The starting design was a helical minibinder of 83 residues, which laid its third, fourth and fifth helices against an archaeal enzyme of the isoleucine patch superfamily (carbonic anhydrase/acetyltransferase).

Target sequence, possibly one domain of the enzyme: MLYPFGDKKPSVPESTFIAETACVIGDVSIGEKSSIWFNSVVRGDRGKIIIGRGCNIQDSAVIHADESNVEIGNGVTIGHGCVMHGCLVKDNALIGMNATILHRAEIGESAIIGAGALVPPGHKIPANSVVFGIPCKHVRTTTEADLQIIKNTLKNYEELTEKYLKMKGKH

Starting binder sequence: GIDLSGKSLEEKMDFYRNISLDEFLADAYEVYAETGIELSPEKEREFRRFIEAQWRAYKADPMMGVILNIGEMTRAIAEQLRN

Backbone model:
Amino acid sequence: MLYPFGDKKPSVPESTFIAETACVIGDVSIGEKSSIWFNSVVRGDRGKIIIGRGCNIQDSAVIHADESNVEIGNGVTIGHGCVMHGCLVKDNALIGMNATILHRAEIGESAIIGAGALVPPGHKIPANSVVFGIPCKHVRTTTEADLQIIKNTLKNYEELTEKYLKMKGKH
Amino acid sequence: GIDLSGKSLEEKMDFYRNISLDEFLADAYEVYAETGIELSPEKEREFRRFIEAQWRAYKADPMMGVILNIGEMTRAIAEQLRN
């Protein structure tokens, strides 16, 4: 469901899938071929949220701009149950399920945040890093196998997006 | 410990979908013992709770276990709790 907030309303292209139980509110701009899955909340009521192309925001994620904007690049995977609050996430990053990314944090290109990790306010994760823990710490540099998993995940969600869009159009 | 080298991506994912909590804990504690790290009783309770949470996450999203296997995850947390 798309909701206005004041004079701001979500901008969502036809190629992007929004699940019927997802809530997208206010000043939110989403790129082409992205997807917002079931029970997720994307709320731009105190700041702007920009989500690039080819992103997948998996089930029950919360993305909130509260005085700090949220900027999510292209080809970003945000796993089930993630909490994203006023942060910057660069292209091709993978945010593991139940991770928490707090305000002013920056997630570098192709970085991987392990499941359940906490990225504290203002913390900057370098590109091509695998981090994990509470608070998160560096584990290792991403491998070619890791990058292939990121690509496979993006491809899987692109295919799911097309399937779900066709199902909505065929009622 | 569990060695998934040589398994396909789907085989690795199926492993995490089907692993019991007891098996997951046994592998994690085997790795923990190998580290030589000794945690206080309070920190060891935190360690165990974290491993149990990871088991739930890995069952729900097995790709996380393919990327950060039980050994890597266990060593990282044990080292973090030591500090």

The third helix ran past the target's loop residues Met97, Ala115 and Ile134. The fourth brought hydrophobic side chains against the target's Ile112 and Ile149, while the fifth covered Phe132, on a target strand, and made polar contacts with nearby Pro135 and Arg140. All structures and binding effects described here are computed estimates that only experiments could confirm. Each mutant was compared with the template, meaning the best design so far, which at first was the starting design.

Phe50Asp, in the binder's third helix, was predicted to leave binding about the same. The phenylalanine had rested against the target's Ile134, whereas the short, charged aspartate found no lasting partner. Elsewhere, binder Leu9, Leu68 and Ala76 gained contacts and Met64 lost one. Either the original ring contributed little or these shifts made up for it, and the template was kept.

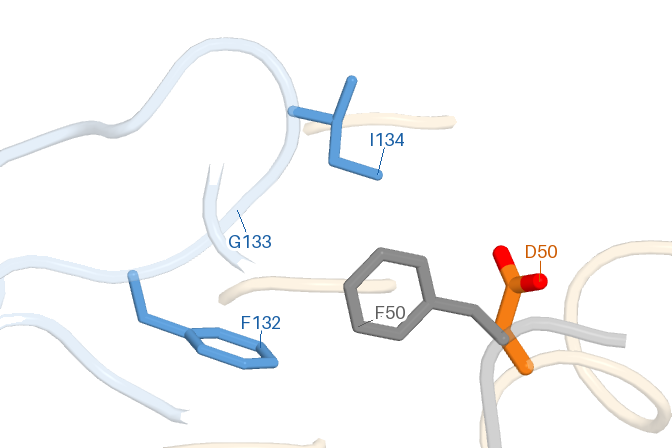
Phe50Asp, with the old side chain in gray, the new one in orange, and target residues Phe132, Gly133 and Ile134 in blue. Only one of the repeated predictions is pictured each time, with dashes for its possible hydrogen bonds; the description keeps to bonds found in a majority of the models.

Predicted binding hardly changed with Leu68Val, in the loop between the fourth and fifth helices. Valine touched the target's Phe132 as leucine had, while binder Ile77 lost that contact and binder Ile67 reached target Val130. A smaller aliphatic side chain seemed adequate here, but offered no reason to replace the template.

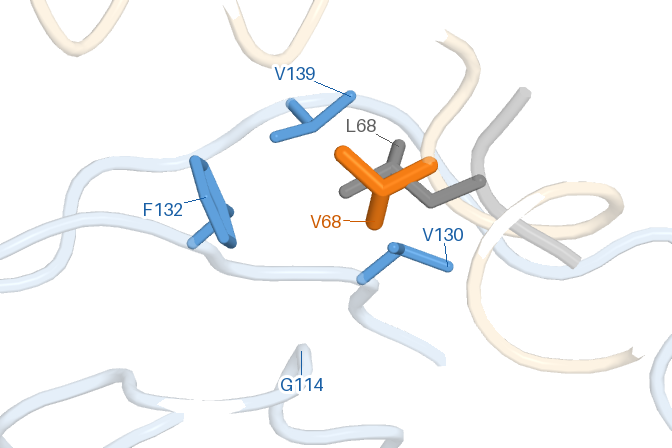
Leu68Val beside target residues Gly114, Val130, Phe132 and Val139.

Ile67Trp, in the fourth helix, was predicted to diminish binding greatly and was set aside. Isoleucine had nestled against the target's Ile112 and Ile149, with its backbone hydrogen-bonded to target Arg140. The mutant could not be placed reliably on the target, so its contacts were unknown. The broad indole ring was probably too large for a site that accommodated a compact aliphatic group.

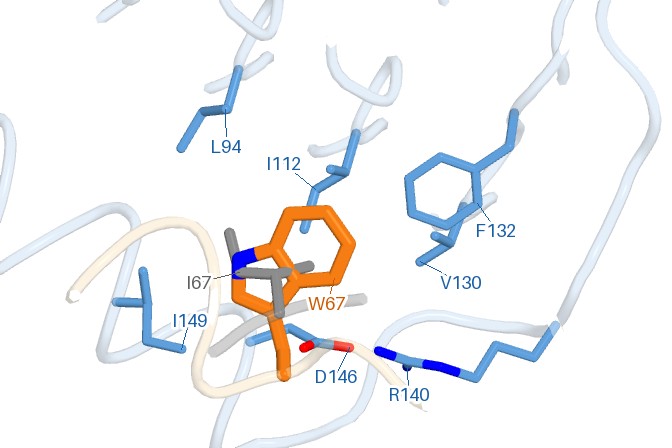
Ile67Trp among target residues including Ile112, Phe132, Arg140 and Ile149.

The fifth-helix substitution Glu72Val made no appreciable difference to predicted binding and was not retained. Glutamate had formed a salt bridge with the target's Arg140, while valine only grazed the neighbouring Val139. The salt bridge thus appeared dispensable, perhaps because water competes for charged groups, or because a new hydrogen bond from binder Gln80 to the backbone of target Phe132 compensated.

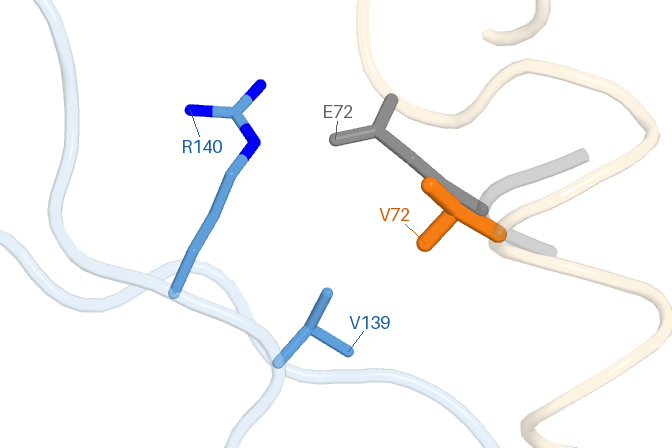
Glu72Val next to the target's Val139 and Arg140.

With Ile67Thr, binding was predicted to diminish sharply, and the template stood. Threonine is branched like isoleucine, but it is smaller and carries a hydroxyl group. No dependable bound arrangement emerged. The likely cost was weaker hydrophobic packing against the target's Ile112 and Ile149, suggesting that avoiding excess bulk was not enough at this position.

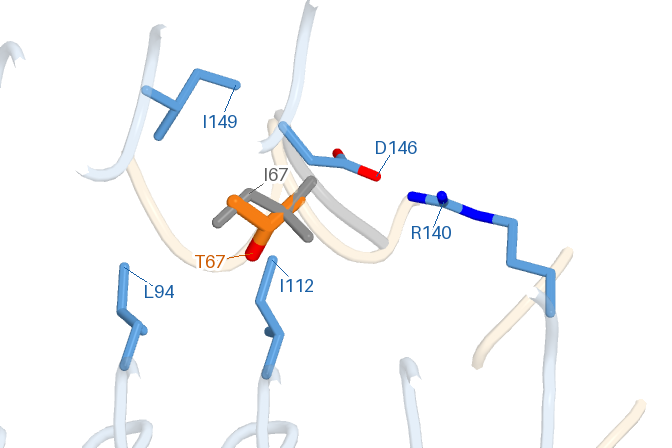
Ile67Thr with target residues Leu94, Ile112, Arg140, Asp146 and Ile149.

Gln80Leu, in the fifth helix, was predicted to diminish binding. The glutamine had donated a hydrogen bond to the backbone of target Pro135, and leucine instead lay against target Gly133 and Lys137. An exposed loop backbone offers polar groups that a hydrocarbon side chain cannot satisfy, which may explain why the new packing fell short. Glutamine was retained.

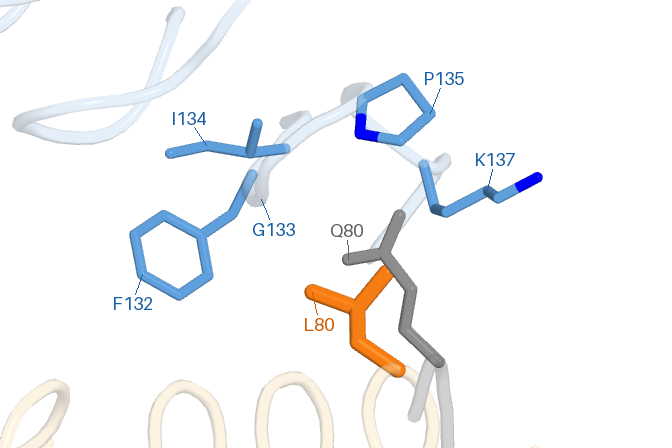
Gln80Leu alongside target residues Phe132 to Pro135 and Lys137.

Ile77Trp, one turn earlier in that helix, was predicted to diminish binding severely and was discarded. Isoleucine had been among the binder side chains gathered around the target's Phe132. With tryptophan, the binder's position became uncertain, plausibly because the much larger ring crowded this cluster.

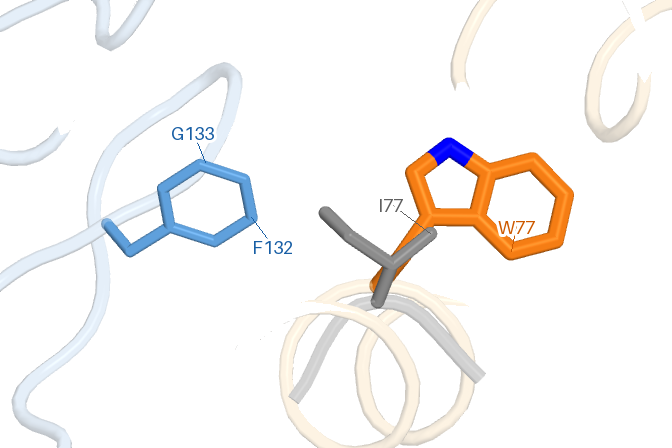
Ile77Trp near the target's Phe132 and Gly133.

For Gln54Phe, in the third helix, the prediction was greatly diminished binding. Glutamine had served two purposes, hydrogen-bonding to the backbone of target Ala115 while leaning on target Phe132. The mutant gave no trustworthy complex to inspect, but a phenylalanine side chain cannot make that hydrogen bond and needs more room, so either feature could have been responsible. The template kept its glutamine.

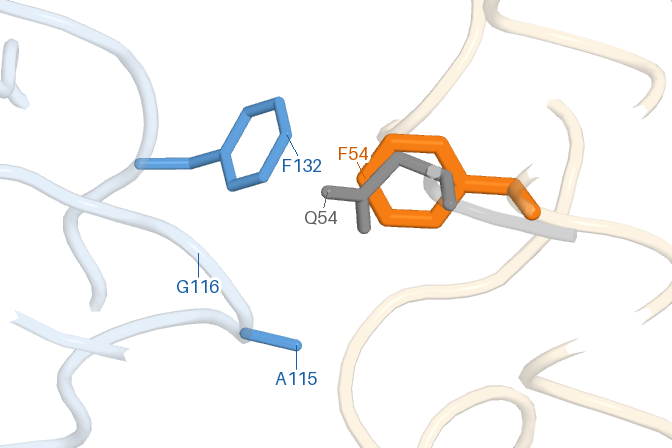
Gln54Phe with target residues Ala115, Gly116 and Phe132.

Thr35Ser, in the second helix, left predicted binding essentially unchanged and was not carried forward. Neither residue made persistent contact with the target. Binder Gln80 switched its hydrogen bond from the backbone of target Pro135 to that of Phe132, without evident consequence. A conservative substitution away from the interface often behaves this way.

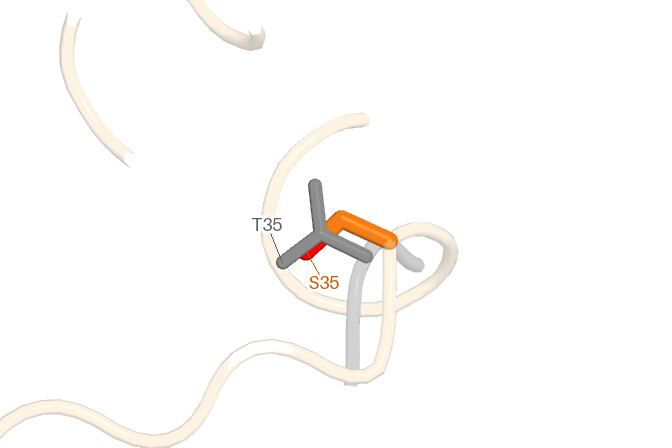
Thr35Ser, with no target residue close enough to be drawn.

Binding was predicted to diminish steeply with Met73Trp, in the fifth helix. Methionine had lain against the target's Phe132, and the mutant had no well-defined placement. A flexible methionine can mould itself around an aromatic ring, whereas a rigid indole may have forced the surfaces apart. Methionine therefore stayed.

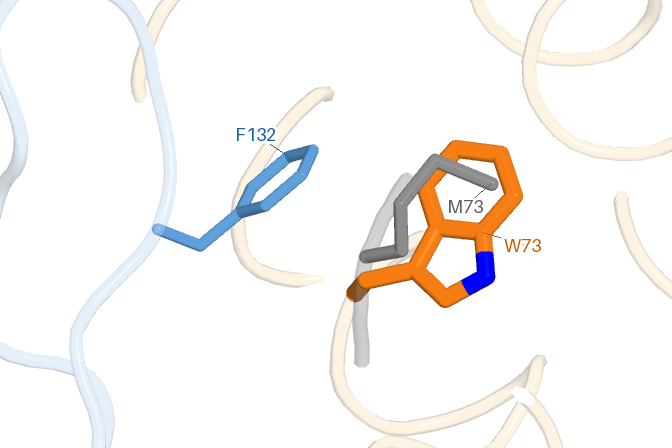
Met73Trp beside the target's Phe132.

Ile77Phe was predicted to diminish binding, though less than tryptophan had at the same position. The model again left the binding geometry unresolved, so nothing showed whether phenylalanine preserved isoleucine's contact with target Phe132. Together, the two mutants suggested that the penalty grew with ring size, and that an aromatic target residue need not favor an aromatic partner. The template was unchanged.

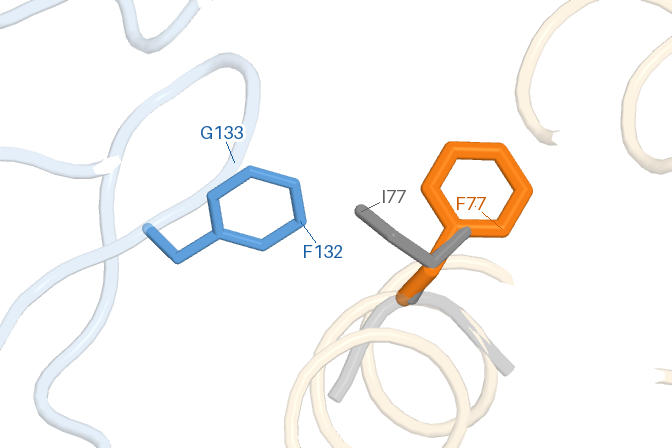
Ile77Phe with the target's Phe132 and Gly133.

Ile67Arg was expected to diminish binding by a wide margin and was also dropped. It put a long, positively charged side chain where isoleucine had met the target's Ile112 and Ile149. Although no reliable complex was obtained, burying a charge on this hydrophobic patch, close to the target's own Arg140, would probably be costly.

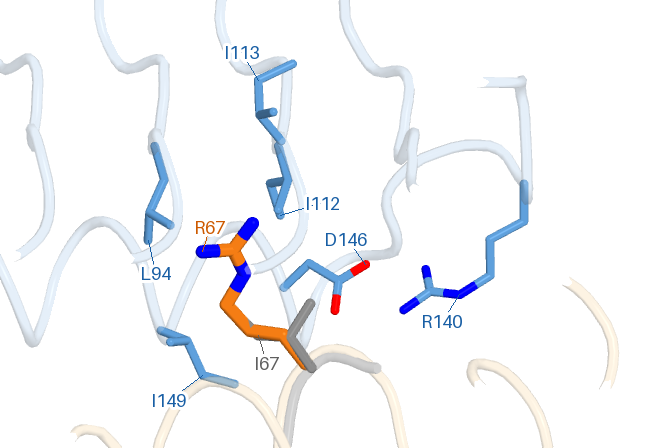
Ile67Arg laid onto the template's pose, with target residues including Ile112, Arg140, Asp146 and Ile149.

Asp61Pro, in the loop joining the third and fourth helices, was predicted to diminish binding strongly. Aspartate had touched the target's Met97, and where the mutant would sit was unclear. Proline restricts backbone angles and lacks an amide hydrogen, so it may have distorted the connection between two helices that both met the target. The original loop was kept.

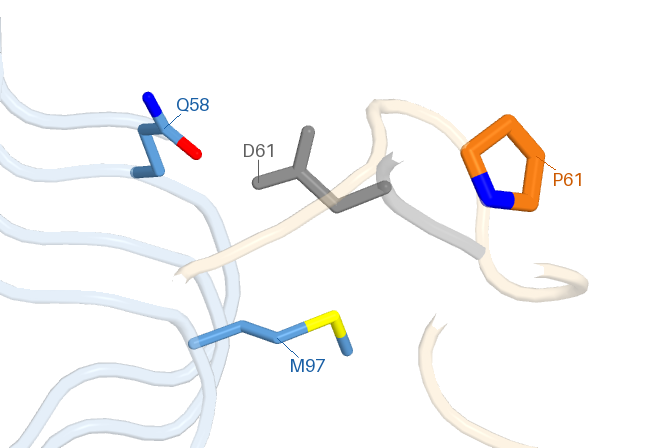
Asp61Pro laid onto the template's pose, with target residues Gln58 and Met97.

Ile67Lys greatly diminished predicted binding and was rejected. Isoleucine's packing against the target's Ile112 and Ile149 gave way to an ill-defined complex, as it had with arginine. Aromatic, small polar and positively charged replacements had now all fared poorly, implying that this site selected for both size and hydrophobicity.

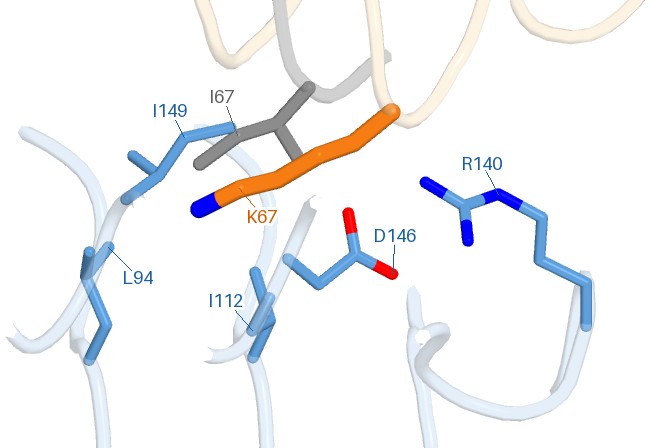
Ile67Lys amid target residues Leu94, Ile112, Arg140, Asp146 and Ile149.

Phe50Trp was predicted to boost binding greatly, and this mutant became the template. Where phenylalanine had reached only Ile134 of the target, tryptophan spread across Phe132, Gly133 and Ile134. Glycine leaves the loop backbone accessible, and the wider ring probably exploited that surface. Binder Leu9 also met target Ile149, Ala76 met target Phe132, and Met64 left target Gly96, but these same shifts had accompanied Phe50Asp without benefit, which pointed to the indole itself. A position that tolerated losing its contact could still reward a more extensive one.

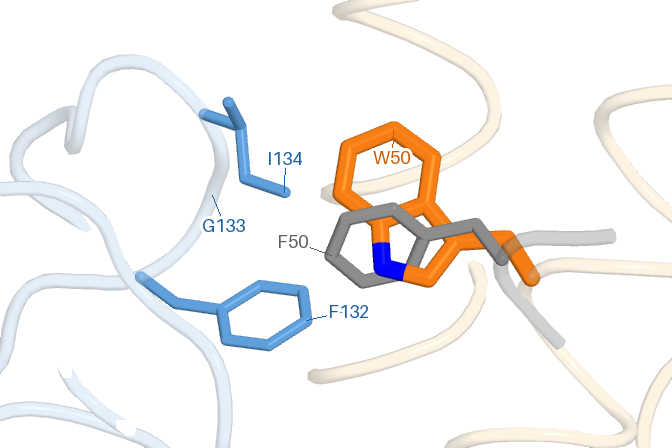
Phe50Trp alongside target residues Phe132, Gly133 and Ile134.

Met63Ala, made in the fourth helix of the new template, was predicted to boost binding further and was carried forward with Trp50. Methionine had pressed against the target's Ile149, which alanine scarcely reached. Meanwhile, binder Met64 gained contact with target Ile112, and binder Leu68 with target Val139. Removing bulk may have let these neighbours settle more closely, although the contacts alone did not establish the cause.

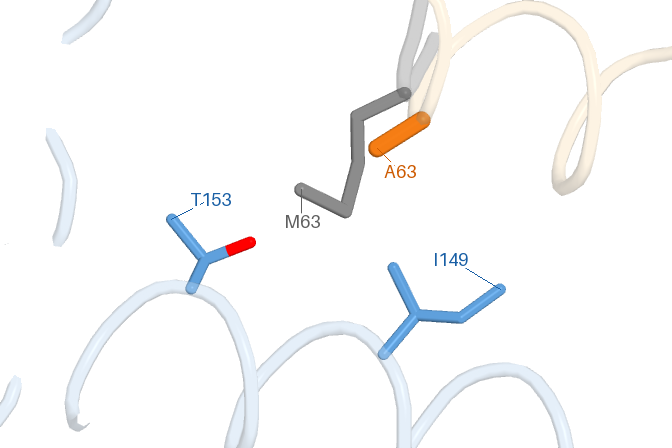
Met63Ala near the target's Ile149 and Thr153.

Adding Ala60Leu, in the third helix, had little effect on predicted binding. Alanine and leucine both rested on the target's Met97, and the longer side chain found no additional partner. There appeared to be room for it but nothing to gain, so the template retained alanine.

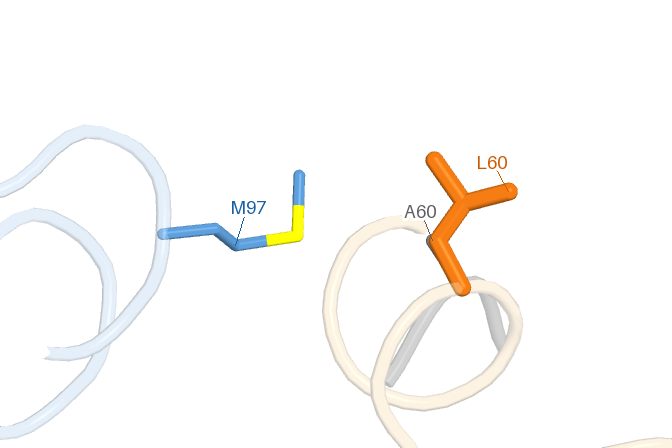
Ala60Leu beside the target's Met97.

The best design was Phe50Trp+Met63Ala, which was predicted to bind far better than the starting design and had a confidently modelled interface.

Final binder sequence: GIDLSGKSLEEKMDFYRNISLDEFLADAYEVYAETGIELSPEKEREFRRWIEAQWRAYKADPAMGVILNIGEMTRAIAEQLRN

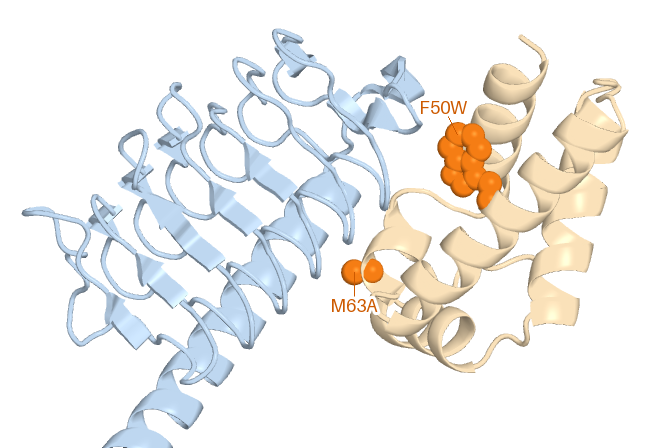
The whole final complex, with the target in pale blue, the binder in pale orange, and the side chains of Phe50Trp+Met63Ala as orange spheres.

Taken together, the predictions favored a binder that covered two hydrophobic areas of the target. Around the target's Phe132, they favored tryptophan at binder position 50 to span the adjoining loop, flexible methionine at 73, isoleucine at 77, and leucine or valine at 68. At the target's Ile112 and Ile149, they favored isoleucine at binder position 67 over every alternative tried, flanked by Met64 and Val66 and with a small residue at 63. Glutamines at binder positions 54 and 80 supplied hydrogen bonds to the target backbone and were preferred to the hydrophobic replacements tested, whereas the salt bridge from Glu72 appeared optional.

The substitutions to avoid, by these predictions, were aromatic rings at binder positions 54, 67, 73 and 77, polar or positively charged side chains at 67, leucine at 80, and proline in the loop at 61. Added bulk boosted predicted binding only at position 50, where it reached more of the target's surface.